The starting design is an antibody Fv that sits against a DUF4326 domain-containing protein from Actinomycetes, mainly through its heavy-chain loops. Every structure and outcome here reflects a prediction model's view of the interface, and none is a laboratory measurement.

Target: MAPRRIQLRRAAGWRKPEGAVVVARPTRWGNPFRIEPKLGHDRDWAVASFRAFLADPESADLDYPSRDEIRAELAGKDLACWCPLSGPCHADVLLEIANGTD

Starting design: VH: QVQLVQSGAEVKKPGSSVKVSCKASGYDLYPLYISWVRQAPGQGLEYLGIIDPYNGKTNYNEKFKGRVTITADKSTSTAYMELSSLRSEDTAVYYCARAWYFPIFGTYFTFVWGQGTMVTVSS VL: DVVMTQSPLSLPVTLGQPASISCRSSQSVLNSYGKNALYWFQQRPGQSPRRLIYEASKRSSGVPDRFSGSGSGTDFTLKISRVEAEDVGVYYCMQERYLPPTFGQGTKLEIK

Structure prediction before any mutation:
């Protein structure tokens, strides 16, 4: 089965599947670009900014895991975040990088 | 690699306008901020303004408010700076620069500059 | 607007000797996260500015370790431990804590 995004839940009895990695803040995999409605920054902005950030070599100055680290640690693993599965999430970007062809 | 490529040098007469372009290559201009800075010959750097290409929101240096217009075209990954009512003291090299907005810090993180565009204003 | 004041404005230095540039801001550029939104740029003759230092003291990738930044709040220093011929140019401090971002006047470093 291809790795997929999983939505974290607070419901009683719900457990994160074994082997899935939480990529929500405050983990090191969190999206540094927050939704800020007062600045006009919605979820699409946050995900697009994250994608552009990881594509920029200058991002190495900012203490976020490299593309190689993402591939090494997240390849083949389901990624869990609070974002609804019906919408975009930075976890989708991490899945693409971790499991995509170069 | 990220590059910002600006339009070529221009010679303008006083009272006219100039529009300098700044094209991003390497990734989408769209989700990042573009700032504009100028440098008169032998002088320091002077901030003109900044645009959020995602929503078109701008912030201008008060010195230039009313004469400067900054825009972005997401379909071409290009930002523009237009300066009107040109005077001889507007002779300068005009730079664009890409910046990140990091909400945790409330700051911009400028790290890539264009090559500069010389604008000469003379009769 | 936050005023950034550099000194000296002209800095002739003997090759191989240290250099020090001061930058003072009219308001603290320390944010609520304990980070100074203070940058140092180098502009070599005929080139675009290049970021040397961010967060007052952190070197950008590819910047030699002879460059160092220090300070907090309103008083900042850029040091070059041993000046090399390639270090000739103008050095600017810049704050981004407040809009608009503002630059110091620049310090022209020359080999005497």
């Amino acid at each position: 089965m291809a790795p997929r995004r999983i939505q974290l839940r607070r419901a009683a009895g719900w457990r994160k599947p074994e082997g899935a990695v939480v990529v929500a803040r405050p983990t090191r995999w969190g999206n540094p670009f927050r939704i800020e409605p007062k600045l006009g920054h919605d979820r699409d902005w946050a995900v697009a900014s994250f994608r552009a950030f990881l594509a920029d070599p200058e991002s190495a100055d900012l203490d976020y895991p490299s593309r190689d680290e993402i591939r090494a640690e997240l390849a083949g693993k389901d990624l869990a975040c609070w974002c609804p599965l019906s919408g975009p999430c930075h976890a989708d970007v991490l899945l693409e990088i971790a499991n995509g062809t170069d | 690699q990220v590059q910002l490529v600006q339009s070529g040098a221009e010679v303008k007469k006083p009272g006219s306008s100039v529009k300098v372009s700044c094209k991003a290559s390497g990734y989408d201009l769209y989700p990042l901020y573009i700032s504009w800075v100028r440098q008169a010959p032998g002088q320091g750097l002077e901030y003109l303004g900044i645009i959020d290409p995602y929503n078109g929101k701008t912030n201008y240096n008060e010195k230039f408010k009313g004469r400067v217009t900054i825009t972005a075209d997401k379909s071409t990954s290009t930002a523009y700076m237009e300066l009107s009512s040109l005077r001889s003291e507007d002779t300068a090299v005009y730079y664009c620069a890409r910046a990140w907005y990091f909400p945790i810090f409330g700051t911009y993180f400028t790290f890539v500059w264009g090559q500069g565009t010389m604008v000469t204003v003379s009769s | 607007d936050v005023v950034m004041t550099q000194s000296p404005l002209s800095l002739p230095v003997t090759l191989g000797q240290p250099a020090s540039i001061s930058c003072r801001s009219s308001q603290s550029v320390l944010n609520s996260y304990g980070k100074n939104a203070l940058y140092w740029f180098q502009q070599r003759p005929g080139q675009s500015p290049r970021r040397l230092i961010y967060e007052a003291s952190k070197r950008s990738s590819g910047v030699p370790d002879r460059f160092s930044g220090s300070g907090s709040g309103t008083d900042f220093t850029l040091k070059i431990s041993r000046v090399e011929a390639e270090d000739v140019g103008v050095y600017y401090c810049m704050q981004e804590r407040y809009l608009p971002p503002t630059f110091g006047q620049g310090t022209k470093l020359e080999i005497k």

Binder residues carry H: or L: for the heavy or light chain, each numbered sequentially, and target residues have no prefix. In CDR-H3, H:W100 and H:F102 cover a hydrophobic patch formed by F33, F53 and L62. H:Y33 and H:D52 hydrogen-bond to H41, H:Y54 meets D42 and W45, and the light chain holds D61. Each round alters the template, the best design so far.

Is binding enhanced by P to L at position H:31? No, it is predicted to be essentially unaltered. This CDR-H1 proline rests on helix residues A48, S49 and A52. Leucine, also nonpolar, keeps A48 and S49, while H:Y33 loses its hydrogen bond to H41. The template stays.

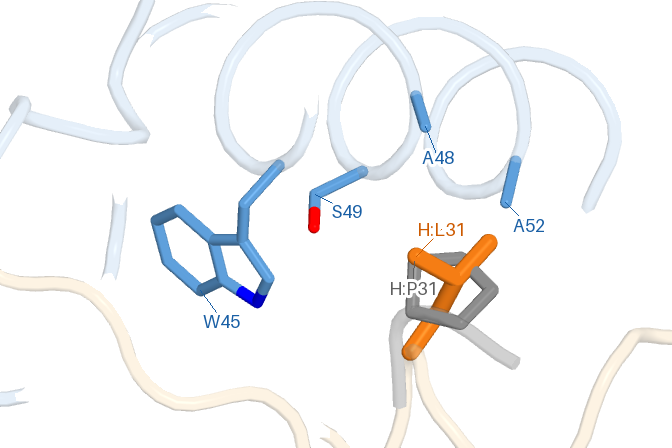
P to L at position H:31, with the old side chain gray, the new one orange, and target residues W45, A48, S49 and A52 blue. The close-ups each come from a single predicted structure, whose polar contacts are dashed; the description keeps to bonds found in a majority of the models.

Suppose D to N at position H:52 is introduced. What happens to binding? It probably weakens greatly. The CDR-H2 aspartate hydrogen-bonds to H41, whereas the asparagine variant cannot be placed reliably on the target. In this template, a neutral amide may be a poorer partner for the histidine.

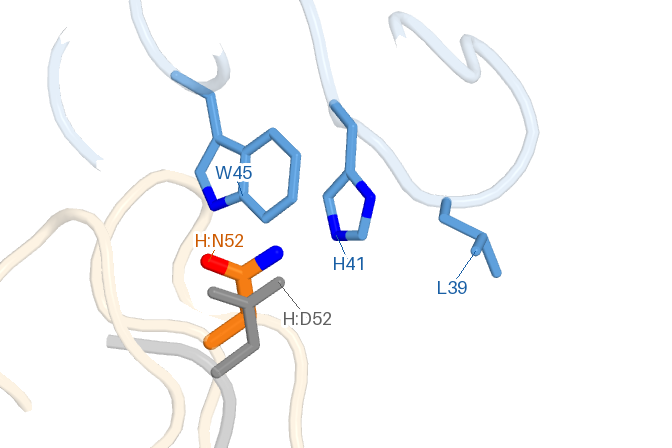
D to N at position H:52, beside L39, H41 and W45.

Does W to I at position H:100 bring stronger binding than the template's? No, predicted binding weakens. Tryptophan spans F33, A52, F53 and D56, but isoleucine reaches only F33, and H:Y101 leaves L39. A new salt bridge from L:R51 to E58 apparently cannot repay the lost coverage.

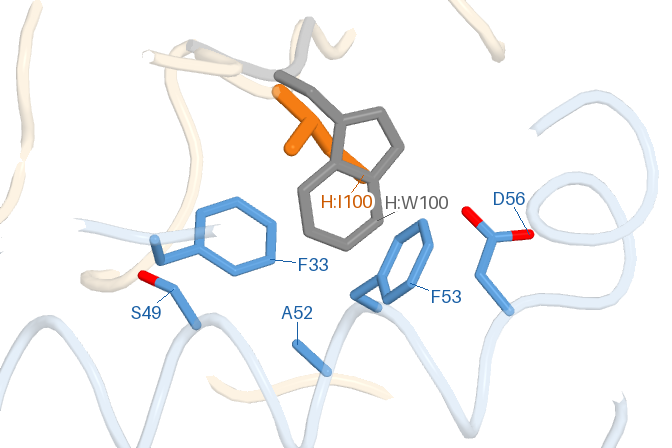
W to I at position H:100, beside F33, A52, F53 and D56.

Is binding lower or higher after P to R at position H:31? Much lower, by prediction. No dependable bound arrangement emerges, so one can only infer that a long, charged side chain fits badly where proline lies against the helix.

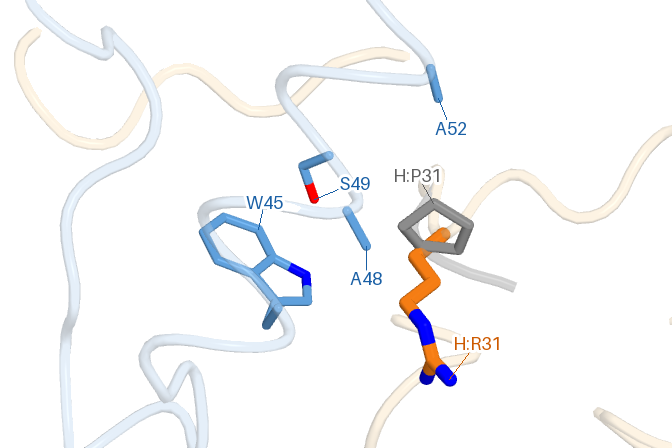
P to R at position H:31, beside A48, S49 and A52.

If you try P to G at position H:103, what do you anticipate? An improvement is predicted, and this becomes the template. The CDR-H3 proline presses on R34 and E36, while glycine only grazes them and P32. Elsewhere, H:K57 settles against L39. Since direct contact at the position shrinks, the benefit may come from a freer loop backbone.

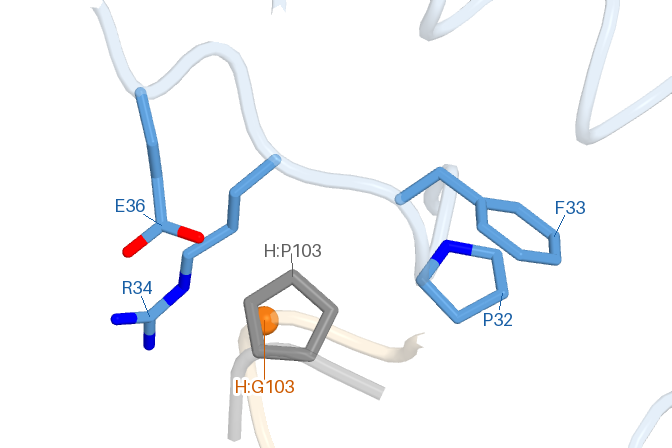
P to G at position H:103, beside P32, R34 and E36.

Is it true that Y to L at position H:101, with K to Y at position L:35, leaves binding unaffected? No, it is expected to drop. H:Y101 hydrogen-bonds to E36 and lies against L39 and H41, whereas leucine lacks the hydroxyl and makes only glancing contacts. In CDR-L1, tyrosine gives up the lysine's salt bridge to D63. L:K58 also loses D63, and H:K57 loses L39. Either substitution could be responsible.

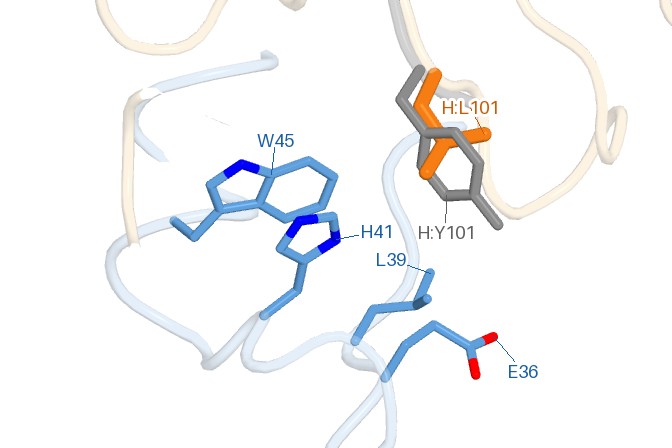
Y to L at position H:101, beside E36, L39 and H41.

Is binding enhanced by W to R at position H:100? No, modelled binding is diminished. Arginine forms a salt bridge with D56 but abandons F33, A52 and F53, and packing on H41 and L39 thins elsewhere. These losses seem to outweigh both the charge pair and new contacts from H:I104 and H:F105 to P32.

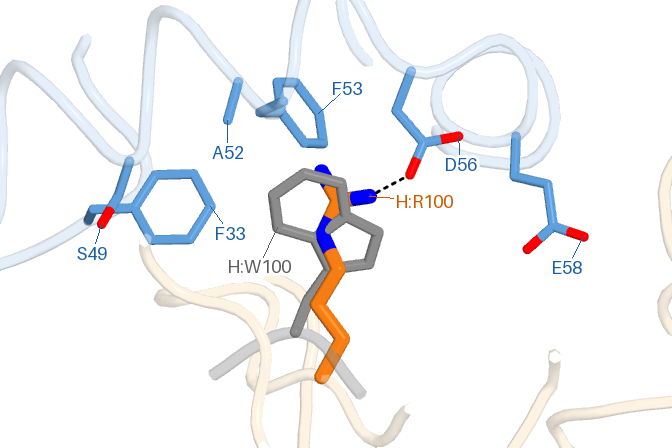
W to R at position H:100, beside F33, F53 and D56.

Suppose N to H at position H:55 and K to M at position H:57 are introduced. What happens? Binding probably weakens sharply. The original CDR-H2 residues hydrogen-bond to the backbone of L39 and K38, respectively. Methionine's side chain cannot donate such a bond and histidine has a different reach, which may matter, but the variant's placement is too uncertain to tell.

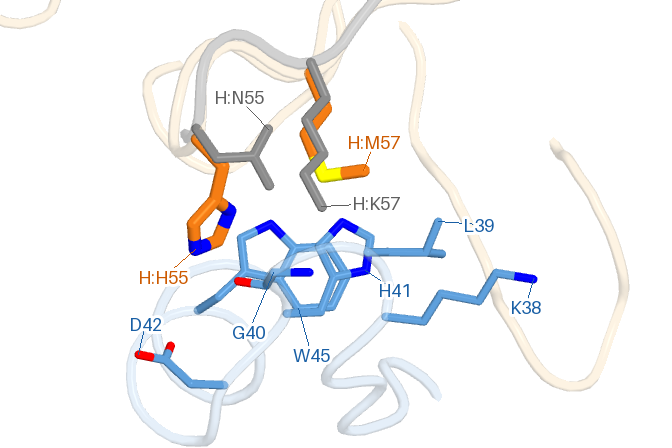
N to H at position H:55 and K to M at position H:57, beside K38 and L39.

Does K to Q at position H:57, with T to R at position H:110, bring stronger binding? No, computed binding weakens. Glutamine loses the bond to K38 and merely brushes L39. In CDR-H3, arginine turns a faint contact with E58 into a salt bridge, but L:K58 loses its bridge to D63 and H:F102 leaves P32. A new charge pair does not guarantee a net gain.

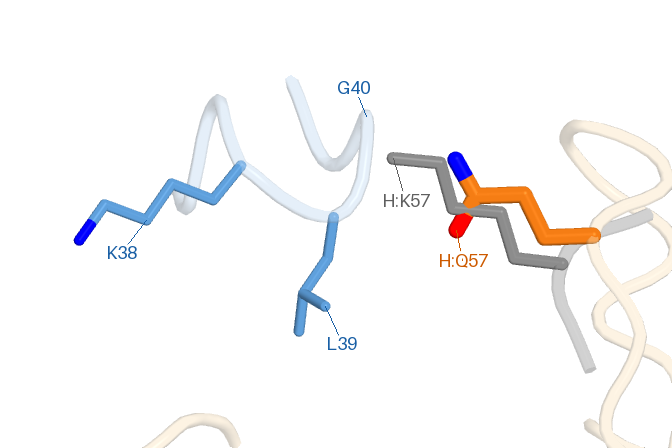
K to Q at position H:57, beside K38, L39 and G40.

Is binding lower or higher after Y to R at position H:33, D to G at position H:52 and R to P at position L:59? Far lower, in the prediction, and no trustworthy complex forms. Both hydrogen-bond partners of H41 are replaced, a plausible cause. L:R59 hardly reaches D61, though proline could also distort its loop, CDR-L2.

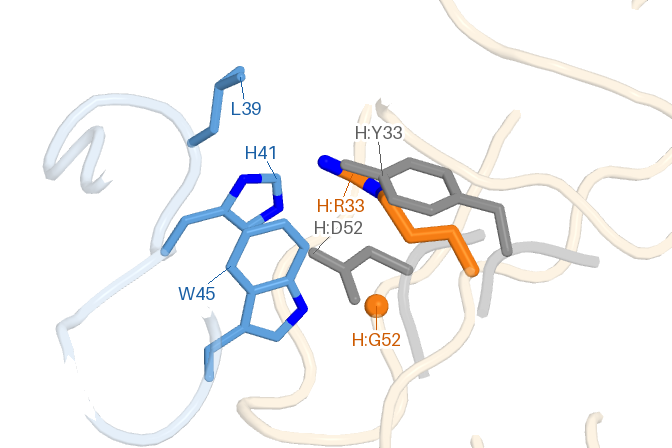
Y to R at position H:33 and D to G at position H:52, beside L39, H41 and W45.

If you try L to V at position L:30, what do you anticipate? Essentially no change in predicted binding. Neither side chain at this CDR-L1 position makes lasting contact with the target, and the template stays.

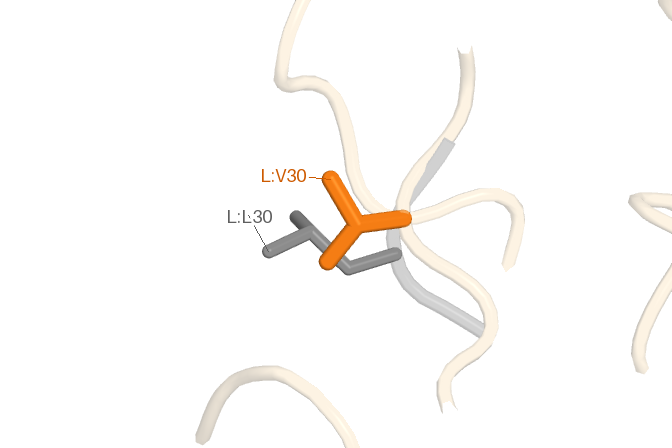
L to V at position L:30, with no target residue near enough to draw.

Is it true that Y to P at position H:33, D to S at position H:52 and I to T at position H:104 leave binding unaffected? No, it is expected to drop. Serine still hydrogen-bonds to H41, but proline loses the tyrosine's bond and packing there. In CDR-H3, threonine lets go of P32 and R34. Either loss may contribute, despite a new contact between L:Y54 and L62.

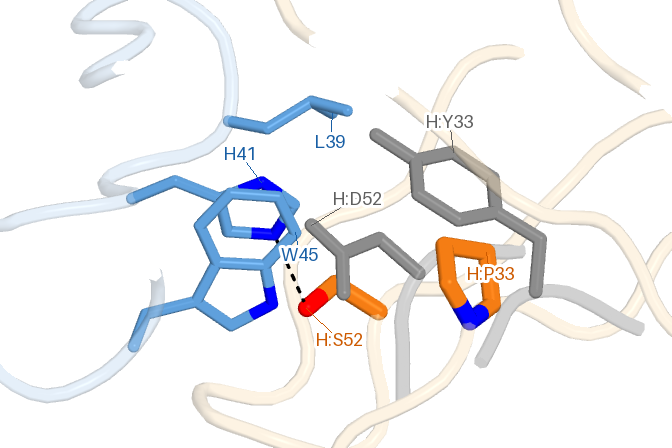
Y to P at position H:33 and D to S at position H:52, beside L39, H41 and W45.

Is binding enhanced by P to L at position H:31, D to N at position H:52 and F to I at position H:102? Yes, the prediction is enhanced binding, and all three enter the template. Leucine lies on A48 and S49 where proline meets S49 and A52, and asparagine loses the bond to H41. Isoleucine keeps F33 and L62 but releases P32 and F53.

Its neighbours fill in: H:F109 reaches F53, H:F105 reaches L62, and H:I104 bonds backbone to backbone with P32. This repacking may outweigh the loss of H:K57's contacts and of H:W100's packing on D56, but no single substitution can take the credit. The asparagine that is so costly alone in the starting design is tolerated in this company.

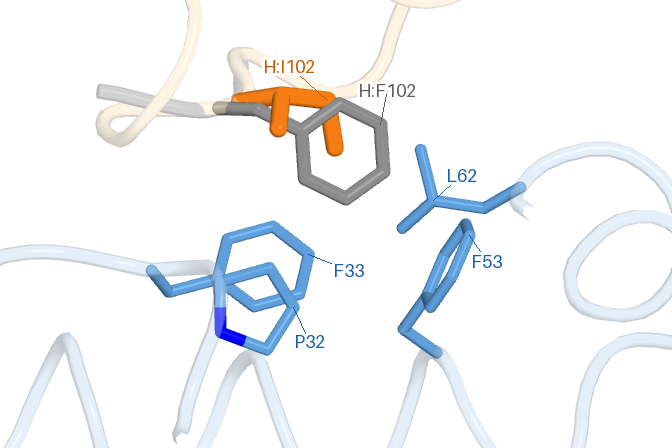
F to I at position H:102, beside P32, F33, F53 and L62.

Suppose L to Q at position H:31, W to F at position H:100 and I to T at position H:104 are introduced. What happens? Binding probably weakens a great deal. Phenylalanine keeps F33, A52 and F53 but lacks the ring NH to hydrogen-bond to D56. Glutamine still lies on the helix, threonine retains P32 and R34, and L:R51 moves from E58 to D61. Making two nonpolar contacts more polar may hurt, but the contacts do not explain so large a fall.

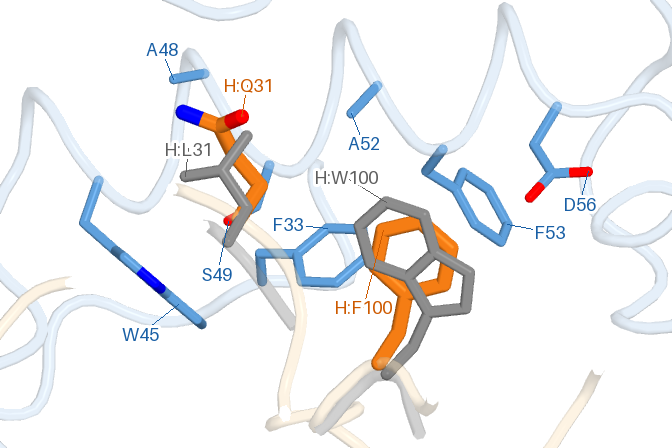
L to Q at position H:31 and W to F at position H:100, beside F33, A48, S49, F53 and D56.

Does W to R at position H:100 bring stronger binding in the present template? No, predicted binding about matches it, and tryptophan stays. Arginine loses A52 and the bond to D56, and L:R51 leaves E58. This time, however, arginine lies against F33 and F53, which may be why it is tolerated better than in the earlier round.

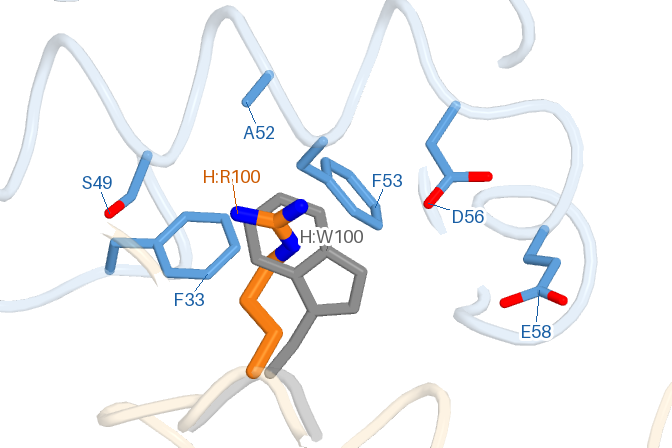
W to R at position H:100, beside F33, A52, F53 and D56.

Is binding lower or higher after L to K at position H:31, Y to P at position H:54 and R to I at position H:98? Much lower, as modelled, with no reliable placement. Lysine brings charge to the contact with A48 and S49, proline removes the ring and hydroxyl that meet D42 and W45, and isoleucine cannot keep CDR-H3's salt bridges from H:R98 to D56 and E58. Any of these could be costly.

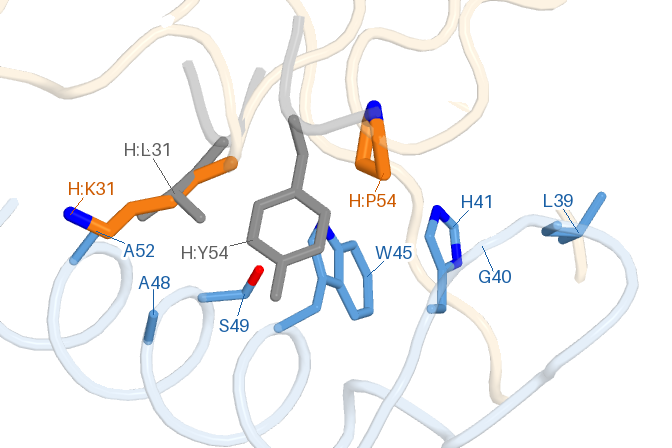
L to K at position H:31 and Y to P at position H:54, beside W45, A48 and S49.

If you try W to R at position H:100 with P to G at position L:101, what do you anticipate? A predicted improvement, and both are kept. Arginine now combines packing against F33 and F53 with a salt bridge to D56, replacing tryptophan's hydrogen bond, and H:N52 gains a bond to the backbone of L39. Neither proline nor glycine at this CDR-L3 position holds the target. Since arginine alone changes little, glycine seems to help indirectly, perhaps by letting the loops adjust.

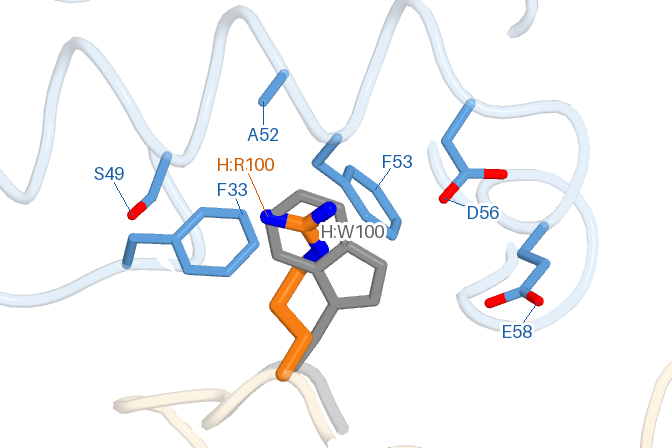
W to R at position H:100, beside F33, F53, D56 and E58.

That round gives the best design overall, with a confidently modelled interface and far better predicted binding than the start: VH: QVQLVQSGAEVKKPGSSVKVSCKASGYDLYLLYISWVRQAPGQGLEYLGIINPYNGKTNYNEKFKGRVTITADKSTSTAYMELSSLRSEDTAVYYCARARYIGIFGTYFTFVWGQGTMVTVSS VL: DVVMTQSPLSLPVTLGQPASISCRSSQSVLNSYGKNALYWFQQRPGQSPRRLIYEASKRSSGVPDRFSGSGSGTDFTLKISRVEAEDVGVYYCMQERYLPGTFGQGTKLEIK

It carries H:L31, H:N52, H:R100, H:I102, H:G103 and L:G101.

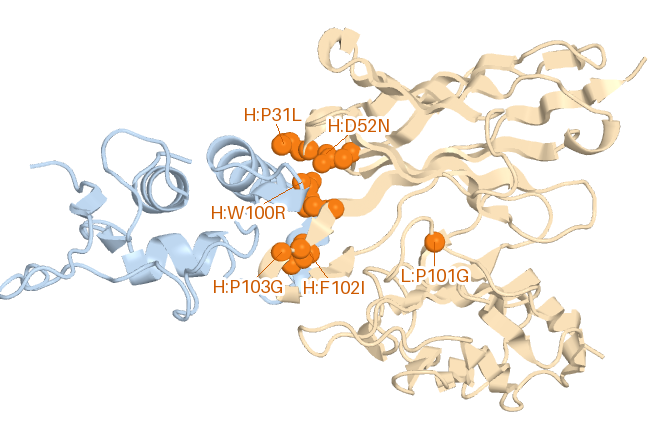
The final complex, with the target pale blue, the binder pale orange, and side chains that differ from the start as orange spheres.

Against this target, the predictions favor a CDR-H3 that covers F33, F53 and L62, with hydrophobic side chains at H:102, H:105 and H:109. H:100 does best when it both covers the two phenylalanines and engages D56, as tryptophan can and arginine does in the final setting. Isoleucine at H:104 suits P32 and R34, and glycines at H:103 and L:101 appear to help the fit. H:R98 and L:R51 complement acidic E58, while L:Y54 and L:S61 hydrogen-bond to D61.

Around L39, H41, D42 and W45, the predictions favor tyrosines at H:33, H:54 and H:101, with a small hydrogen-bonding residue at H:52 whose best identity depends on the rest of the design. They disfavor positive charge at H:31, where proline or leucine fits, and any side chain at H:100 that leaves F53. They also disfavor combinations that strip out those tyrosines or CDR-H2's bonds to the target backbone without compensating contacts elsewhere.